# Nanobody mutations against a DUF732 domain-containing protein

The target is a bacterial DUF732 domain-containing protein, or possibly one domain of it. The starting nanobody sits on a helical surface that mixes aromatic, aliphatic and polar side chains. None of these binders has been made or assayed, so every structure and binding effect is a prediction.

Target sequence: MAFLSLGFAAGDAAAQQRVTVRLQPVVYQGTNSSVISLVQSTNQLLAQCHNTGTMNVRGAQQIVRSAERLAQTLIARGLEDQDMPAVRDSVQYLWLAQYNCP

Starting nanobody: QVQLQESGGGLVQAGGSLRLSCAGSGRISDLFAVAWFRQAPGKEREFVSSIFKDNDFTVYRDSVKGRFTIARDNAANAVYLQMNSLKPEDTAVYYCAAQRRAFRPQYWGQGTQVTVSS

The two are predicted to dock like this:
Amino acid sequence: MAFLSLGFAAGDAAAQQRVTVRLQPVVYQGTNSSVISLVQSTNQLLAQCHNTGTMNVRGAQQIVRSAERLAQTLIARGLEDQDMPAVRDSVQYLWLAQYNCP
Amino acid sequence: QVQLQESGGGLVQAGGSLRLSCAGSGRISDLFAVAWFRQAPGKEREFVSSIFKDNDFTVYRDSVKGRFTIARDNAANAVYLQMNSLKPEDTAVYYCAAQRRAFRPQYWGQGTQVTVSS
């Protein structure tokens, strides 16, 4: 099982084979309510992963499916440059978290 | 269905370099992510590096950062892992894996052996 890591400040004696991924929340400063909801849900799972070492993988899959639908809507409305980075980060960060939080 | 084939493995002295290639039967540029994993004898398979379709975002395990570089070449329909400053602990079978969409089953290649002698 692979581990993703970017580095942690805490001492962790079990980290000898880990890939360090910084589990930072997705940042979104825009006003699109669907993107706000997506980011909030994503950040709840990322926080679960950070705090407990586990993650609700089925919940992550549902968030990713919602993110994909939202991305298509943003593209269709010509809004992808405004909000797409947060949608993309949500999908990528949840995917990476699975390797730290089986 | 995606079929993947690794190549470029071999025997190299410590400090040397190898370039692994992952070629696919389908268009690699359409895949959500392509990643390299490795497995040494008697150990669990571990993540090495990944590249994502969106913005070519890349991730590396800490022990290979600065030594390994993952890149996608759409014209060649391949993903490469350039491995520099190789160490004996990098000895493993290296596997390419891909996901068409996030959190869906991964497709795996058969692996290529990398052996780094001291």

Numbering is sequential along each chain, not an antibody scheme. Target W95 is surrounded by binder F32, A33, S50 and F52 and hydrogen-bonds to binder Q99. Binder F103 lies against target A60, Q61, V64, L94, W95 and Q98, while target Y99 meets binder F37 and Q106. Each variant mutates the baseline, the best nanobody so far.

## F52S, F57L and F103Y

Combining F52S, F57L and F103Y is predicted to weaken binding, and no reliable pose emerges. Serine removes a CDR2 ring from target W95, and tyrosine adds a hydroxyl to a CDR3 ring in largely nonpolar surroundings. Either could hurt; binder F57 has no stable contact to lose.

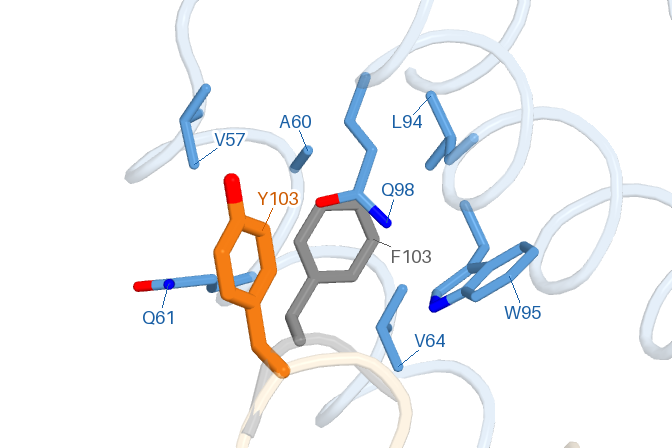
F103Y laid onto the baseline pose near target V64, L94 and W95, with the old side chain gray, the new one orange and target residues blue. Throughout, dashed lines are the polar contacts of just the one model drawn; the description keeps to bonds found in a majority of the models.

## F32L and N55G

The F32L and N55G variant scores below the baseline and cannot be placed with confidence. Binder N55 makes no consistent contact, so losing the CDR1 ring against target W95 is a plausible cause, although glycine could also loosen CDR2.

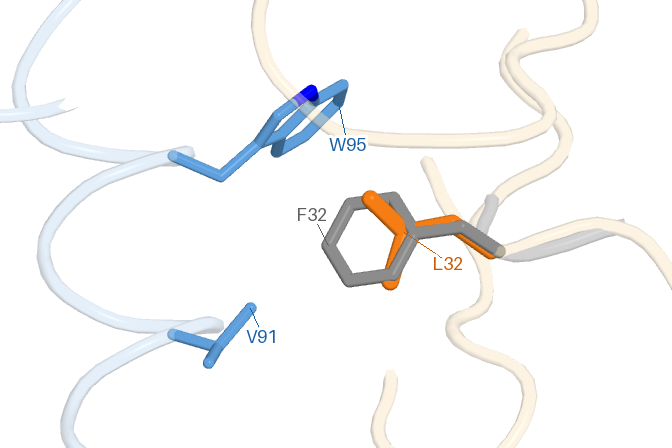
F32L laid onto the baseline pose beside target V91 and W95.

## F57K and Q99F

Together, F57K and Q99F are predicted to strengthen binding greatly, and both are kept. Binder K57 only grazes target Q92 and Y93, while F99 in CDR3 trades a hydrogen bond to target W95 for packing. The pose shifts: binder F32 reaches target Q92, framework F47 meets target V21 and Y99, and binder Q106 loses its hydrogen bond. The gain may come from this repositioning, which cannot be assigned to either mutation.

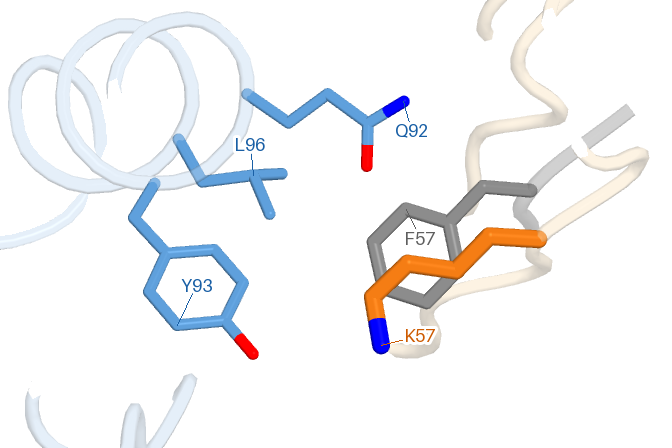
F57K beside target Q92, Y93 and L96.

## N55L and K57F

With N55L and K57F, the design scores far below the baseline. These CDR2 positions exchange glancing contacts for packing, L55 on target Q72 and F57 on target A71, R88 and V91. The nanobody moves, separating its F32 from target V91 and Q92 and its F47 from target V21. The added hydrophobic groups may favor a poorer placement.

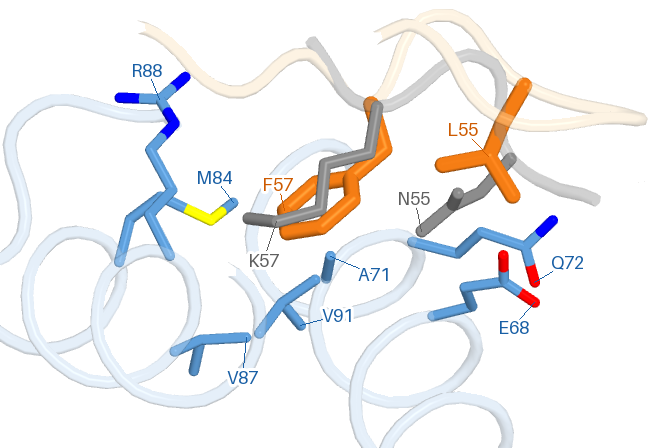
K57F and N55L near target A71, Q72, R88 and V91, with the old binder laid onto the new pose.

## A33V and N55D

A33V with N55D scores above the baseline and replaces it. In CDR1, valine packs against target W95, which alanine hardly reaches. Binder D55 turns light contacts into a salt bridge with target R88 and a hydrogen bond to target Q92. These gains seem to outweigh the like charge of nearby target D89 and lost packing by binder A102 and F103 around target W95.

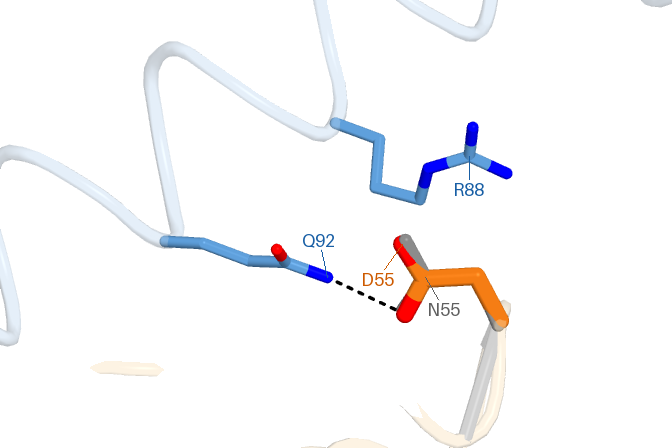
N55D beside target R88 and Q92.

## V59Y and F103R

Predicted binding weakens sharply with V59Y and F103R, leaving the pose uncertain. Binder V59 in CDR2 fits against target V21 and L96, where tyrosine may be too bulky. Arginine puts a charge where binder F103 covers target A60, Q61 and V64.

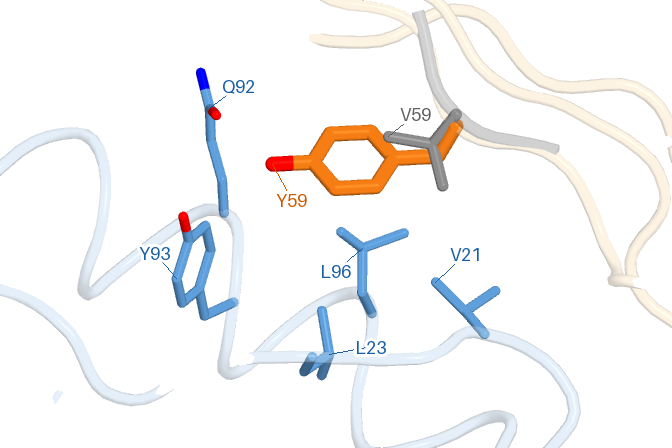
V59Y laid onto the baseline pose near target V21, Y93 and L96.

## I28L, K53R and R104D

I28L, K53R and R104D, one in each CDR, are predicted to strengthen binding and are carried forward. None of these positions steadily touches the target before or after, so direct contacts do not explain the gain. Elsewhere, binder F103 regains target L94 and W95, and binder A102 swaps a backbone hydrogen bond to that tryptophan for packing.

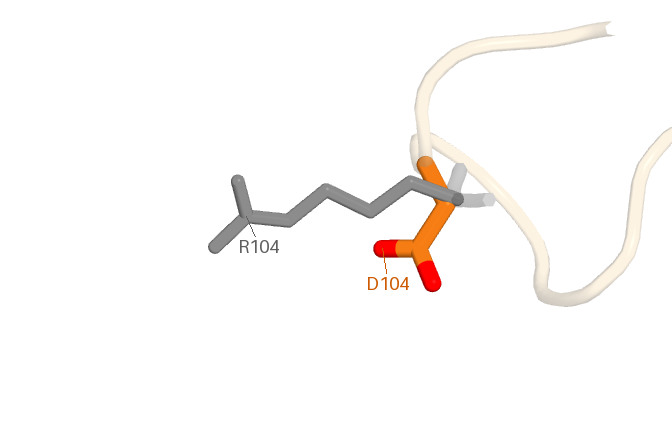
R104D, with no target residue close enough to draw.

## F32L, R101K and F103Y

The variant carrying F32L, R101K and F103Y scores far below the baseline, without a dependable pose. It alters binder F32's packing on target V91, Q92 and W95, binder R101's salt bridge to target E68, and the CDR3 ring's broad contact. Each mutation looks conservative, and their costs cannot be separated.

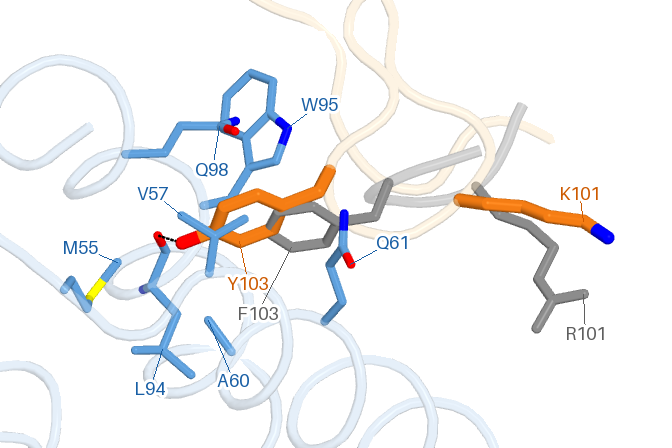
F103Y and R101K, with target V57, Q61, L94 and W95.

## A35Q, R101Q and F103A

A35Q, R101Q and F103A are predicted to weaken binding greatly. Binder position 35 still just brushes target W95, but Q101 loses the salt bridge and A103 only skims target R65. The pose shifts, pulling framework F37 off target Y99. Removing the large ring is a likely contributor.

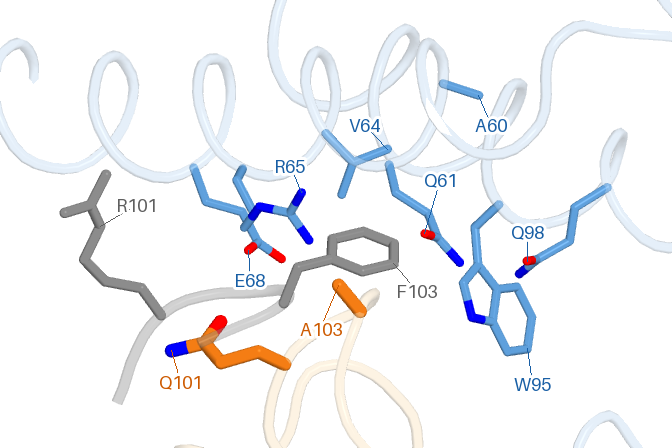
F103A and R101Q near target V64, R65, E68 and W95.

## F32Y and F103I

Pairing F32Y with F103I scores below the baseline. Binder Y32 keeps target V91 and hydrogen-bonds to the backbone of target Q92. Binder I103 packs on target Q61, V64 and R65 but misses V57 and L94. Neither new side chain packs on target W95, which may explain the drop.

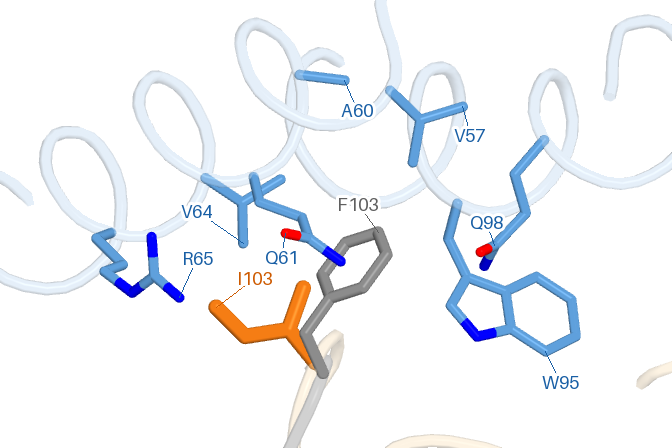
F103I among target V57, Q61, V64, R65 and W95.

## S50R and V59I

S50R plus V59I falls far below the baseline, with no trustworthy pose. The small S50 in CDR2 lies directly against target W95, so arginine probably crowds it. Isoleucine is a milder change beside target V21 and L96.

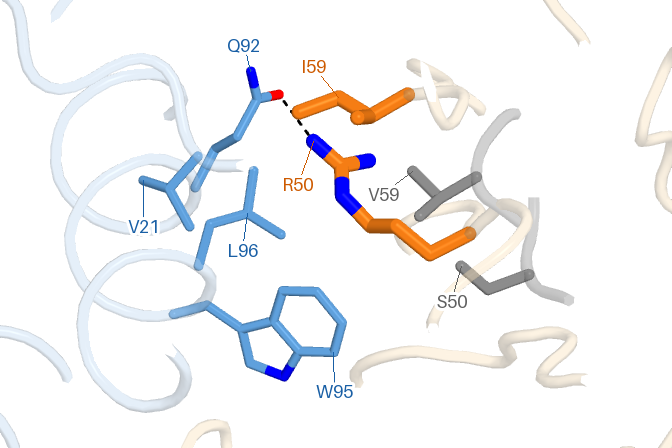
V59I and S50R near target V21, Q92, W95 and L96.

## F52L and F99W

Much weaker binding is predicted for F52L with F99W, and the placement is unresolved. Leucine may not cover target Q92, W95 and L96 as binder F52 does, while tryptophan at binder position 99 may be too large beside target W95.

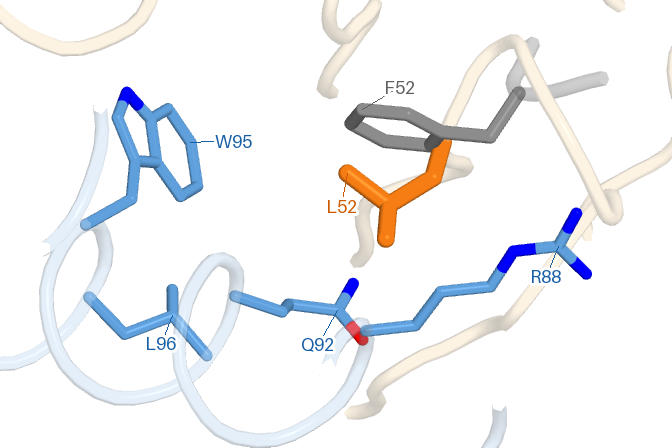
F52L beside target R88, Q92, W95 and L96.

## F32Y and K57R

F32Y with K57R scores about level with the baseline and is not kept. Binder Y32 packs only on target V91, while binder R57 gains a salt bridge to target D89 and a hydrogen bond to Q92 but approaches the target's positive R88. Gains and losses may cancel. Alternatively, F32Y costs little, which would implicate F103I in the earlier drop.

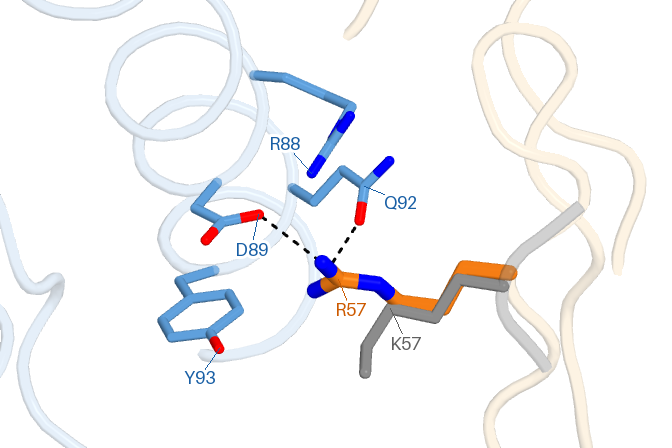
K57R among target R88, D89, Q92 and Y93.

## F32A and F52Y

F32A and F52Y score far below the baseline and yield no convincing pose. Both original rings pack on target Q92 and W95. Alanine removes one, and tyrosine gives the other a hydroxyl that may be hard to bury.

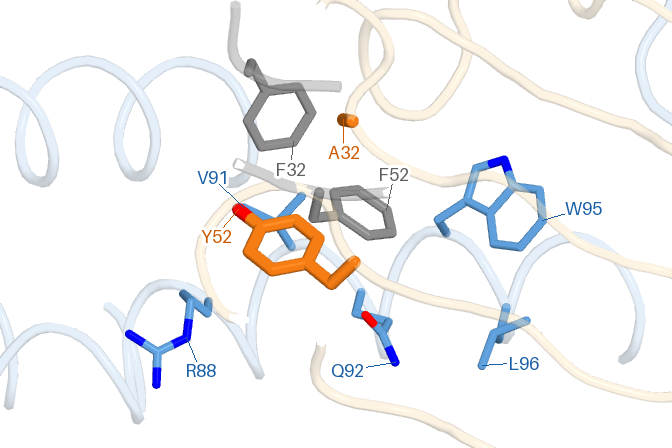
F52Y and F32A near target V91, Q92, W95 and L96.

## V59I and F99V

Predicted binding is essentially unchanged by V59I and F99V, so the baseline stays. Binder I59 retains target V21 and L96, pointing to S50R as the earlier problem. Binder V99 scarcely reaches target W95, but binder Q106 recovers its hydrogen bond to target Y99, perhaps compensating.

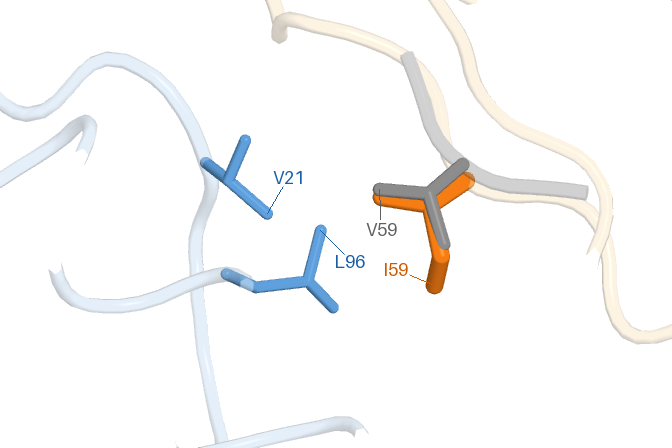
V59I beside target V21 and L96.

## F99S and R101Q

The F99S and R101Q variant roughly ties the baseline, which is retained. Packing on target W95 diminishes and the salt bridge to target E68 disappears, while binder Q106 again bonds to target Y99. Neither binder F99 nor R101 appears essential.

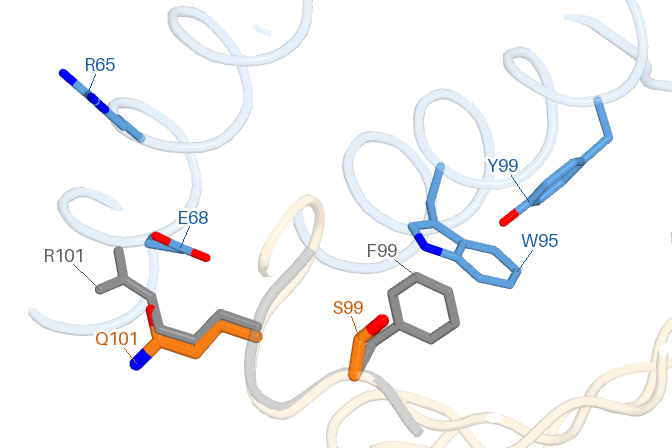
R101Q and F99S near target R65, E68, W95 and Y99.

## A35D, S50E and V59L

A35D, S50E and V59L are predicted to weaken binding severely, and no clear pose results. Burying two carboxylates near target W95 is probably costly, though leucine might also fit poorly against target V21 and L96.

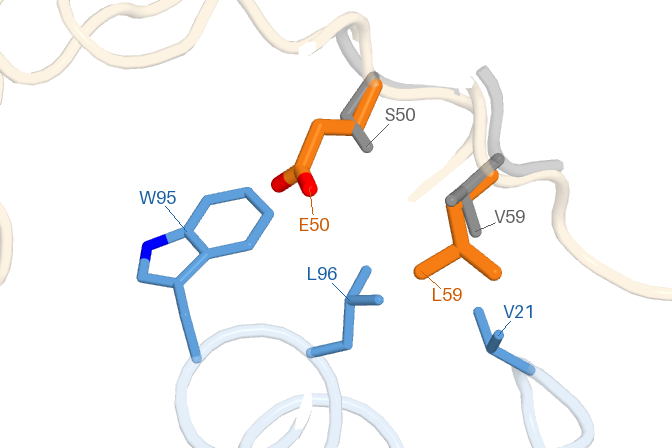
V59L and S50E laid onto the baseline pose near target V21, W95 and L96.

## The resulting design and what the target favors

The best design carries I28L, A33V, K53R, N55D, F57K, Q99F and R104D. It scores far above the start, with a confidently predicted interface.

Final nanobody: QVQLQESGGGLVQAGGSLRLSCAGSGRLSDLFVVAWFRQAPGKEREFVSSIFRDDDKTVYRDSVKGRFTIARDNAANAVYLQMNSLKPEDTAVYYCAAFRRAFDPQYWGQGTQVTVSS

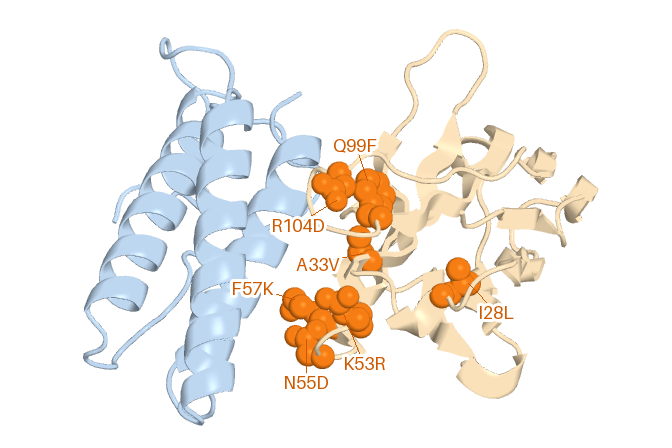
The final complex, with the target pale blue, the binder pale orange and side chains that differ from the start as orange spheres.

The predictions favor a snug, uncharged enclosure for target W95: phenylalanine at binder positions 32, 52 and 103, with compact residues such as V33 and S50. Every variant altering binder F52 or F103 scores lower, though always alongside other mutations, and tyrosine is the only replacement tolerated at position 32. Framework F37 and F47 cover target Y99, and valine or isoleucine at binder position 59 suits target V21 and L96.

At the rim, the favored design pairs binder D55 with target R88 and binder D62 with target R22, and lysine or arginine fits binder position 57. Binder positions 99 and 101 accept smaller side chains. The predictions argue against shrinking the three core phenylalanines, placing charge or bulk at binder positions 35 and 50, or making positions 55 and 57 hydrophobic together.